The target is a NifB-domain protein from Hyphomicrobiales, possibly a single domain of it: MKVAIGTGDGVFVTEHFGFATQFQIWDLGSGAPRLIETRRNLPACGAGPRADATALMDRSVETVSDCRAVVVARIGECALTRLTALGILAFEADEPVKVALREISAFLADQAGVPA

The starting design is an 84-residue minibinder: PPRESAPALLATVERILDAFRPDLDPGETIEEFRARQGRRRGMAAQAAEFLIFIARKLRGRADELSDEERRRLERAHRRIFGDQ

This is the structural model for those sequences.
Amino acid sequence: MKVAIGTGDGVFVTEHFGFATQFQIWDLGSGAPRLIETRRNLPACGAGPRADATALMDRSVETVSDCRAVVVARIGECALTRLTALGILAFEADEPVKVALREISAFLADQAGVPA
Amino acid sequence: PPRESAPALLATVERILDAFRPDLDPGETIEEFRARQGRRRGMAAQAAEFLIFIARKLRGRADELSDEERRRLERAHRRIFGDQ
């Protein structure tokens, strides 16, 4: 099970989903959370007047589309609805990445015994 | 571009509802659970807000669902809002 974390420094959850330039991808499958990779992302917000914000938002959602959940500092309704349609949970957090990972792991563990 | 699929939104609502099982008091709806959290926005409170938001969105889109999916939505609505 994968979770995407919006973080610029790897220590705190700091990214707004629409402005995120990267996502850390964590595996929560067994044992302690494990960082798998950091995925680059072209942000949909602030991309300039010639940018197709809708297409960039679609690409950002696709970048995390294999994750069960996304944790970012802020998320707007557009991204939230798109992630929902893909079965992806979205959470806002203003806390260290390790704390956010512990909290999301605990919340998702209440689905205990459900095969992947 | 196409709107997000109503059947997909319903499936997500059902999956999130299953995650609430240990957190709810007996007979407690998601709306009551969210109210009990007050101003706190921990993960469970945010998931409750999300369920309420999406369930309301789906209420206006029932014509995009099959009869079986509409029955599933009705069951989900009862878990979220109660019989009222």

The site on the target includes a helix carrying Thr84 and Ala85, a strand running from Leu89 to Glu92, and another helix carrying Glu103, Ile104 and Phe107. The binder faces it with its first and third helices and nearby loops. All structures and binding outcomes here are computational estimates, and none has been measured. Each mutant is made from the running best, initially the starting design, and compared with it.

## Mutant 1: Pro22

Problem. Pro22, in the binder's first helix, rests against target Asp110. Claim: tyrosine in place of Pro22 makes a better binder. Agree or disagree?

Solution. Disagree; it is predicted to bind worse. The mutant cannot be placed reliably on the target, so its contacts are unknown. Proline may set a local backbone shape that tyrosine does not preserve.

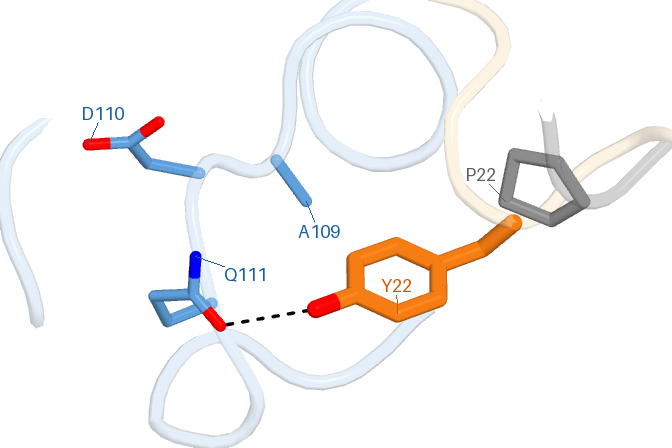
Tyrosine (orange) in place of binder Pro22 (gray), with target Ala109, Asp110 and Gln111 in blue. Here and below, any dashes link polar atoms that lie close in one sampled model; the text goes by what most predictions agree on, which may be fewer bonds.

## Mutant 2: Met43 and Lys57

Problem. In the binder's third helix, Met43 lies against target Val71, Phe91, Glu103, Ile104 and Phe107, while Lys57 grazes target Thr81. What would you anticipate from serine in place of Met43 together with leucine in place of Lys57?

Solution. A large decline in predicted binding, with no dependable bound structure. Losing methionine's nonpolar contacts is a plausible cause, but this pair alone cannot separate the two mutations.

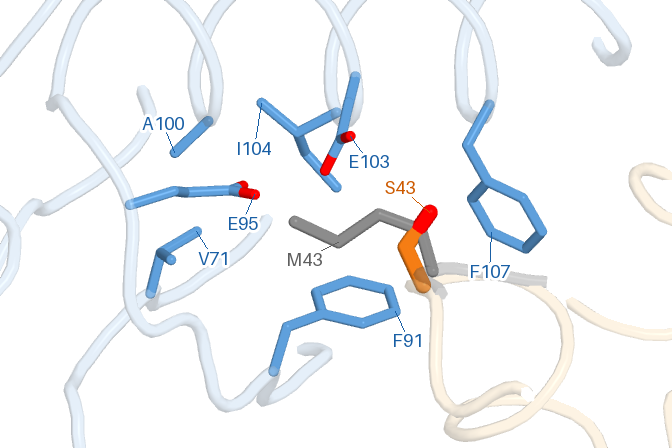
Serine in place of binder Met43, overlaid on the earlier pose, among target residues including Val71, Phe91, Ile104 and Phe107.

## Mutant 3: Ser5

Problem. Ser5, in the binder's opening loop, only brushes target Ala85. Predict how tryptophan in place of Ser5 affects complex formation.

Solution. Complex formation is predicted to be strongly disfavoured, and no clear binding arrangement emerges. Serine's faint contact explains little; perhaps the bulky indole ring does not fit beside the target helix.

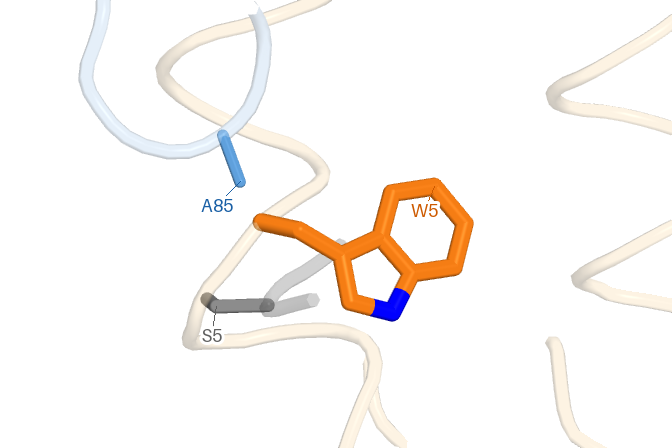
Tryptophan in place of binder Ser5, overlaid on the earlier pose, beside target Ala85.

## Mutant 4: Ala44

Problem. Ala44, in the binder's third helix, sits against target Phe107. Could isoleucine in place of Ala44 give a tighter hold?

Solution. No, the predicted hold is looser, and the mutant's position is uncertain. Alanine's methyl group probably lets the helix approach the aromatic ring closely, whereas a larger, branched side chain would push it away.

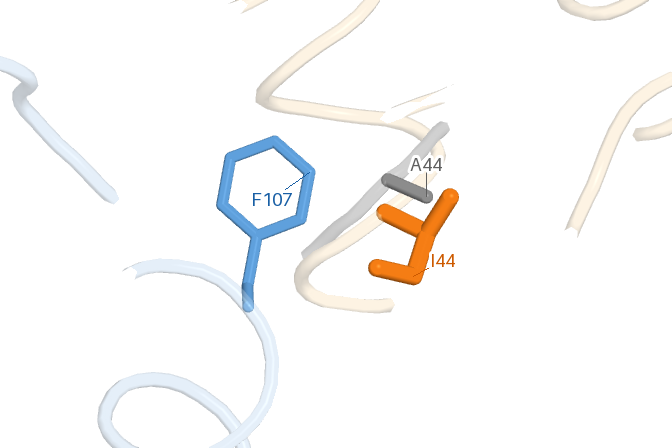
Isoleucine in place of binder Ala44, beside target Phe107.

## Mutant 5: Met43

Problem. Binder Met43 meets the largely nonpolar patch around target Phe91, Ile104 and Phe107. What is the expected affinity change with serine in place of Met43 as the only mutation?

Solution. A large expected decrease, again without a trustworthy pose. Serine is therefore damaging even with binder Lys57 intact, probably because it is too short and polar to cover this patch.

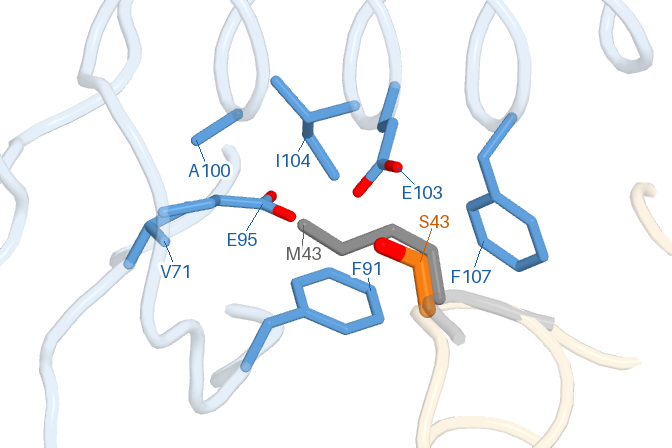
Serine in place of binder Met43, superimposed on the earlier pose, near target Phe91, Glu103, Ile104 and Phe107.

## Mutant 6: Ile54

Problem. Ile54, in the binder's third helix, presses against target Thr84. Does asparagine in place of Ile54 strengthen or weaken the complex?

Solution. It greatly weakens the modelled complex, leaving the new contacts unresolved. Isoleucine can cover threonine's methyl group, whereas an amide would likely give up its water there without finding enough hydrogen bonds to compensate.

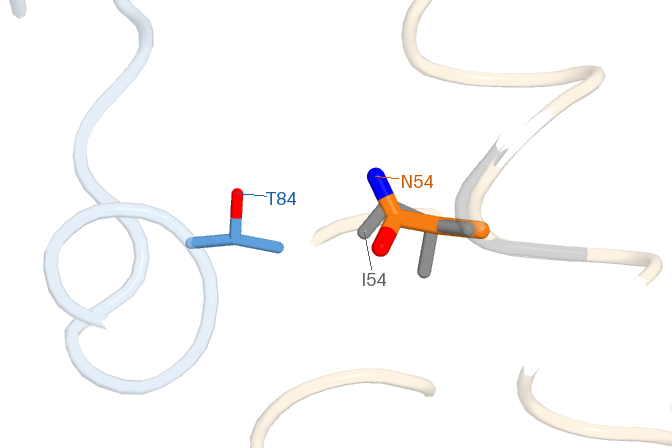
Asparagine in place of binder Ile54, overlaid on the earlier pose, beside target Thr84.

## Mutant 7: Met43

Problem. Binder Met43 reaches target Val71 as well as the rings of Phe91 and Phe107. Claim: valine in place of Met43 improves on the running best. Agree or disagree?

Solution. Disagree; computed binding is worse, though the loss is smaller than with serine. No reliable structure shows why, but valine keeps the nonpolar character and may simply fill too little space.

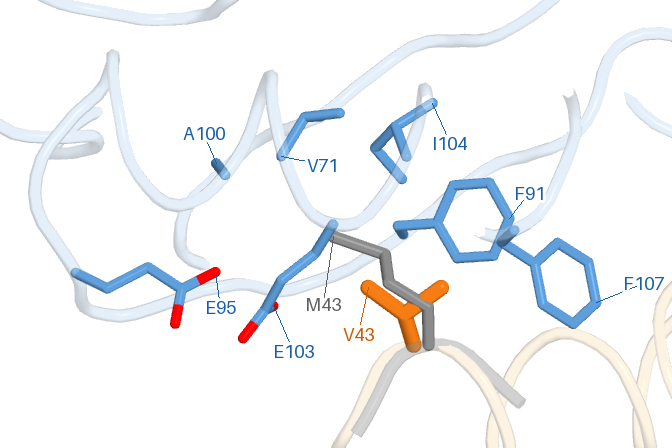
Valine in place of binder Met43, near target Val71, Phe91, Ile104 and Phe107.

## Mutant 8: Met43

Problem. Binder Met43 touches target Glu103 alongside its hydrophobic partners. If you try threonine in place of Met43, what outcome do you anticipate?

Solution. A steep decline in predicted binding, with no settled pose. Threonine resembles valine in shape but has a hydroxyl instead of one methyl. Its poorer result suggests that polarity adds a penalty beyond that of small size.

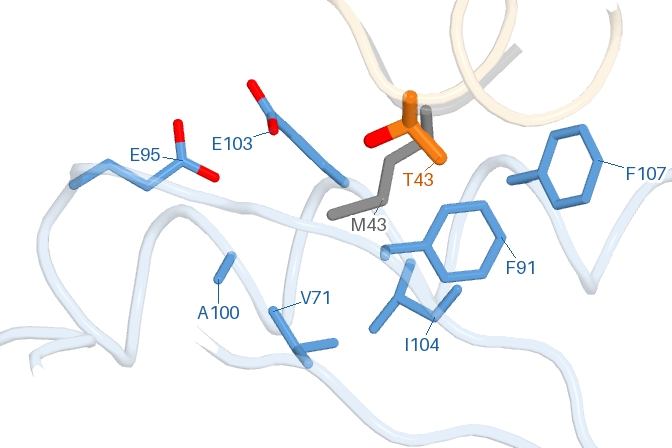
Threonine in place of binder Met43, overlaid on the earlier pose, near target Phe91, Glu103, Ile104 and Phe107.

## Mutant 9: Leu9

Problem. Leu9, in the binder's first helix, leans on target Thr84 and Ala85. Predict the effect of alanine in place of Leu9 on complex formation.

Solution. Complex formation is predicted to be disfavoured. The bound geometry is uncertain, but alanine probably falls short of the target helix and may also leave a gap between the binder's own helices.

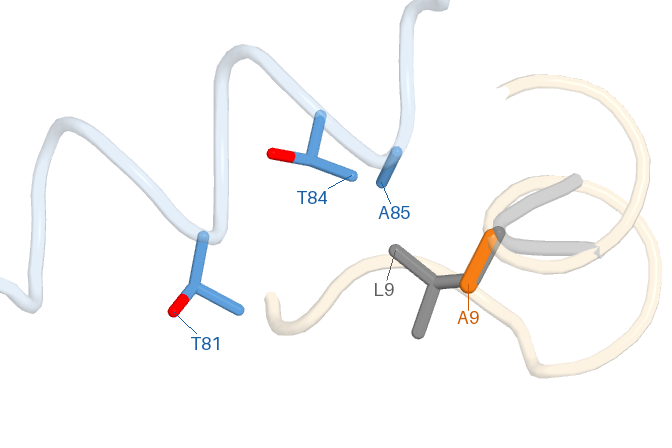
Alanine in place of binder Leu9, superimposed on the earlier pose, with target Thr81, Thr84 and Ala85.

## Mutant 10: Arg41

Problem. Arg41, in the loop before the binder's third helix, forms a salt bridge with target Glu92. Could alanine in place of Arg41 tighten the hold?

Solution. No, the modelled hold is far looser, and no convincing complex emerges. Alanine has neither the charge nor the reach to pair with glutamate, so the lost salt bridge is the likely cause.

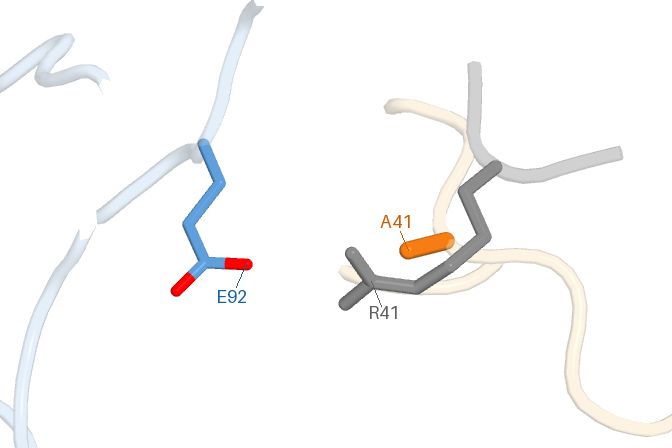
Alanine in place of binder Arg41, with target Glu92.

## Mutant 11: Asp23 and Lys57

Problem. Asp23, in the binder's first helix, has no steady target contact, and binder Lys57 only skims target Thr81. What affinity change is expected from tyrosine in place of Asp23 plus valine in place of Lys57?

Solution. An increase is expected, and both mutations enter the running best. Tyr23 lies against target Phe107, while Val57 has no lasting partner on the target. The pose also shifts. Binder Glu4 trades its packing against target Ala85 for Leu86, binder Phe50 gains target Leu89, and binder Phe53 gains target Thr84. Binder Thr12 loses its packing against target Thr84 and its hydrogen bond to that residue's backbone.

The added aromatic contact may help, but neither mutation is tested alone, so neither can take the credit.

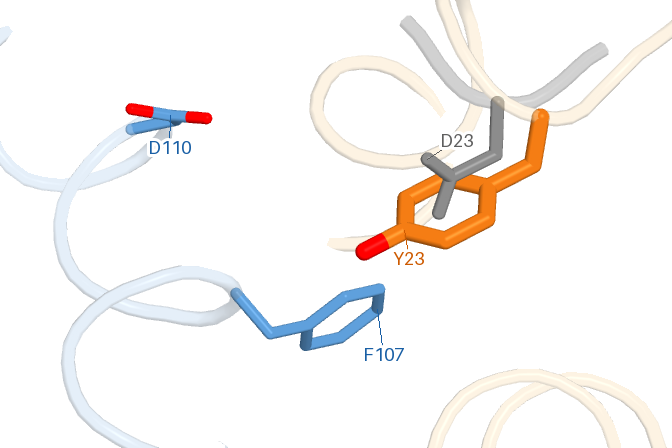
Tyrosine in place of binder Asp23, with target Phe107 and Asp110.

## Mutant 12: Arg3 and Gln46

Problem. Arg3, in the binder's opening loop, grazes target Ala85 and Leu86. Gln46, in its third helix, rests on target Phe91 and hydrogen-bonds to the backbone of target Glu92. Does alanine in place of Arg3, with lysine in place of Gln46, strengthen or weaken the complex?

Solution. The pair sharply weakens the predicted complex, whose contacts cannot be assigned. Lysine may fail to reproduce glutamine's hydrogen bond, although removing the arginine could also contribute.

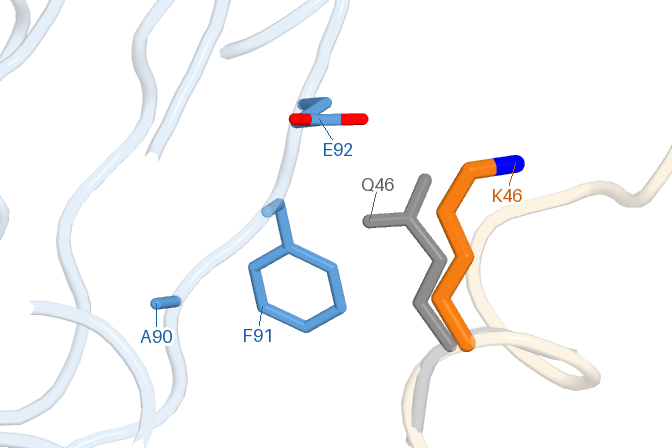
Lysine in place of binder Gln46, overlaid on the earlier pose, with target Ala90, Phe91 and Glu92.

## Mutant 13: Met43

Problem. In the running best, binder Met43 contacts target Phe91, Glu103, Ile104 and Phe107. Claim: isoleucine in place of Met43 makes a better binder. Agree or disagree?

Solution. Agree; it is predicted to bind far better and becomes the running best. Ile43 meets the same target residues, and binder Phe50 gains contact with target Ile88.

Isoleucine offers about methionine's nonpolar bulk with less flexibility, so it may fit more snugly and lose less freedom on binding. Its extra carbon could supply what valine lacks, although valine's result comes from the starting design, before the pose shifts.

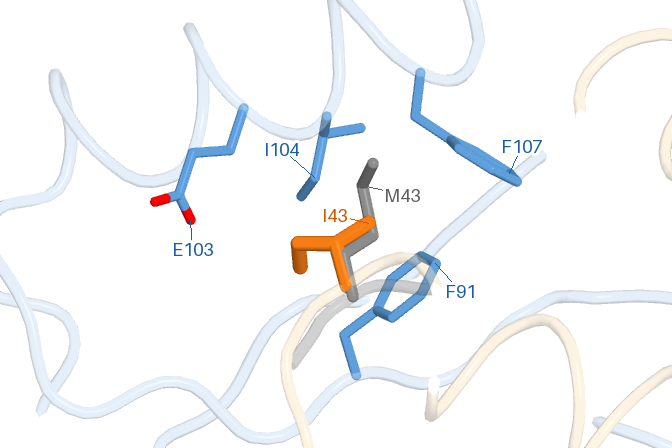
Isoleucine in place of binder Met43, with target Phe91, Glu103, Ile104 and Phe107.

## Mutant 14: Ile16

Problem. Ile16, in the binder's first helix, nestles against target Leu89 and Phe107. What would you anticipate from phenylalanine in place of Ile16?

Solution. A large decline in computed binding, with no reliable placement on the target. Both side chains are hydrophobic, so shape is the likely difficulty: a broad, rigid ring may crowd a space that suits isoleucine.

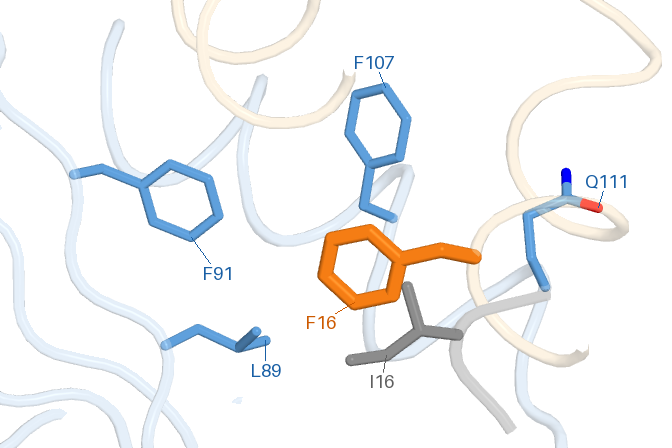
Phenylalanine in place of binder Ile16, with target Leu89, Phe91, Phe107 and Gln111.

## Mutant 15: Phe50

Problem. Phe50, in the binder's third helix, covers target Thr84, Gly87, Ile88 and Leu89. Predict how arginine in place of Phe50 affects complex formation.

Solution. It is predicted to be strongly disfavoured. Arg50 instead touches target Leu80 and hydrogen-bonds to the backbone of target Ala90. That bond apparently cannot repay the lost ring packing and the cost of bringing a charge onto a mostly nonpolar surface.

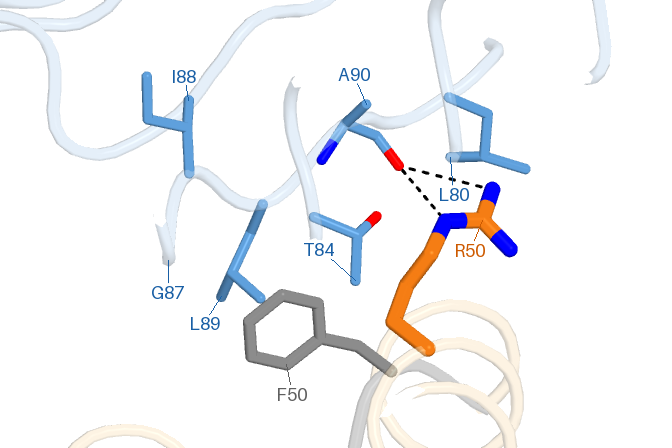
Arginine in place of binder Phe50, with target Leu80, Thr84, Gly87, Ile88, Leu89 and Ala90.

## Mutant 16: Phe53

Problem. Phe53, a turn further along the binder's third helix, lies against target Thr84. Could glutamate in place of Phe53 give a tighter hold?

Solution. Yes, the predicted hold is tighter, and Glu53 joins the running best. It makes only faint contact with target Thr84, so the contacts do not explain the gain. The position may be exposed enough to suit a well-hydrated side chain better than a ring.

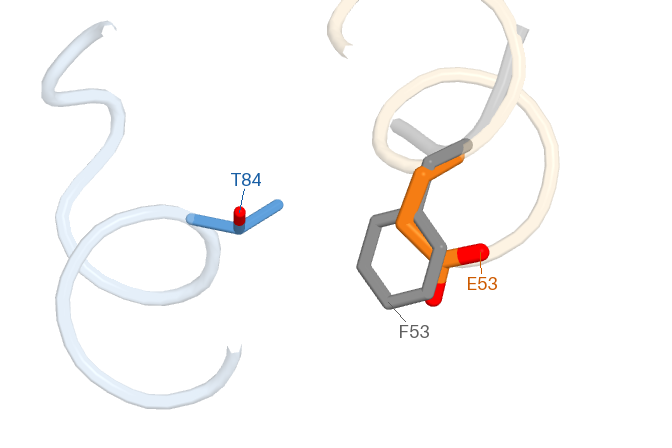
Glutamate in place of binder Phe53, beside target Thr84.

## Mutant 17: Arg3

Problem. Binder Arg3 now rests against target Ala85. What is the expected affinity change with glutamate in place of Arg3?

Solution. A large decrease is expected. Glu3 merely brushes target Ala85 and Leu86, while binder Pro1 picks up target Val61 and Glu62. The shorter, oppositely charged side chain may redirect the opening loop unfavourably, though Arg3 has no salt bridge with the target to lose.

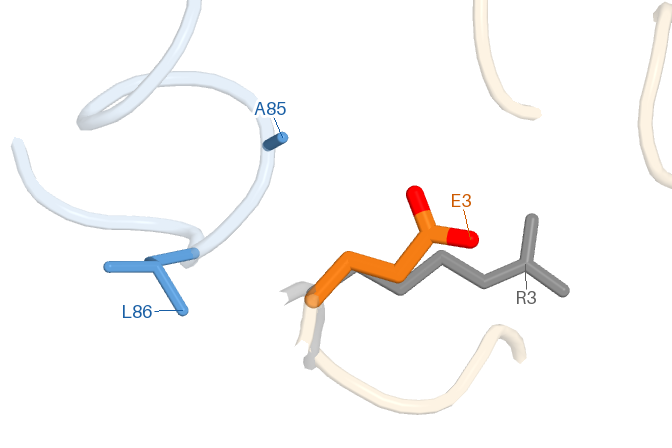
Glutamate in place of binder Arg3, with target Ala85 and Leu86.

## Mutant 18: Gln46

Problem. Binder Gln46 still contacts target Phe91 and hydrogen-bonds to the backbone of target Glu92. Does leucine in place of Gln46 strengthen or weaken the complex?

Solution. It greatly weakens the computed complex, and the pose becomes uncertain. Leucine's side chain cannot form that hydrogen bond, which suggests that the amide matters here. The earlier double mutant containing Lys46 is consistent with this reading.

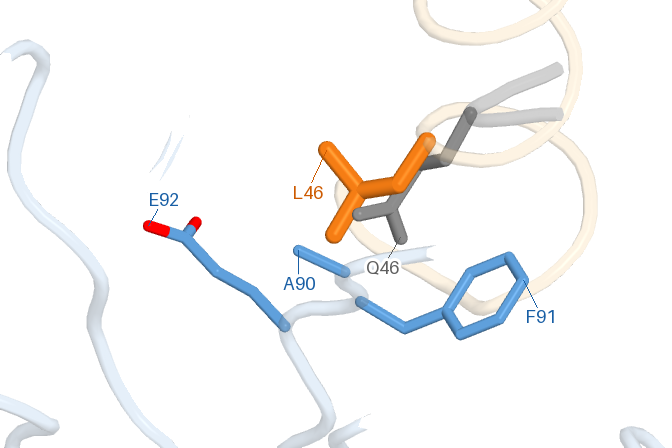
Leucine in place of binder Gln46, with target Ala90, Phe91 and Glu92.

## Mutant 19: Glu4

Problem. Glu4, in the binder's opening loop, touches target Leu86 and shares a backbone-to-backbone hydrogen bond with target Ala85. Claim: leucine in place of Glu4 improves on the running best. Agree or disagree?

Solution. Disagree; it is predicted to bind worse. Leu4 keeps both interactions, so the contacts leave the decline unexplained. Glutamate may better suit a loop that is partly exposed to water.

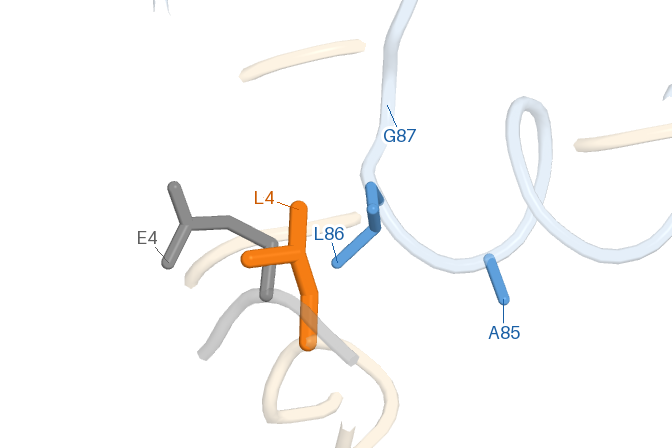
Leucine in place of binder Glu4, with target Ala85, Leu86 and Gly87.

## What the predictions favour

The best design overall is mutant 16: PPRESAPALLATVERILDAFRPYLDPGETIEEFRARQGRRRGIAAQAAEFLIEIARVLRGRADELSDEERRRLERAHRRIFGDQ

It carries tyrosine in place of Asp23, isoleucine in place of Met43, glutamate in place of Phe53 and valine in place of Lys57. It is predicted to bind far better than the starting design, and its interface is modelled with confidence.

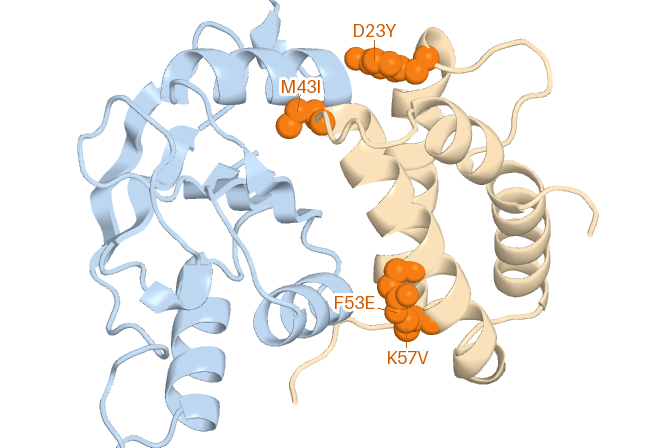
The final complex, with the target in pale blue, the binder in pale orange and the side chains that differ from the start as orange spheres.

The predictions favour closely fitted nonpolar side chains around target Phe107, supplied by binder Ile16, Ala19, Phe20, Tyr23, Ile43, Ala44 and Ala47. Isoleucine is the best residue tried at position 43, where it also meets target Phe91; Tyr23 is supported only in combination with Val57. The predictions also favour an aromatic ring at binder position 50, over target Thr84 and Gly87 to Leu89, and a hydrophobic side chain at position 54, against target Thr84.

The favoured polar contacts centre on target Glu92, with binder Arg41 pairing with its charge and Gln46 bonding to its backbone. Elsewhere on the binder, Arg3, Glu4 and Glu53 fare better than the alternatives tried, for less evident reasons.

On this evidence, a binder should avoid extra bulk at positions 5, 16, 22 and 44, small or polar residues at 43, and trimming Leu9. It should also avoid trading the nonpolar side chains at 50 and 54 for polar ones, or giving up either interaction with target Glu92.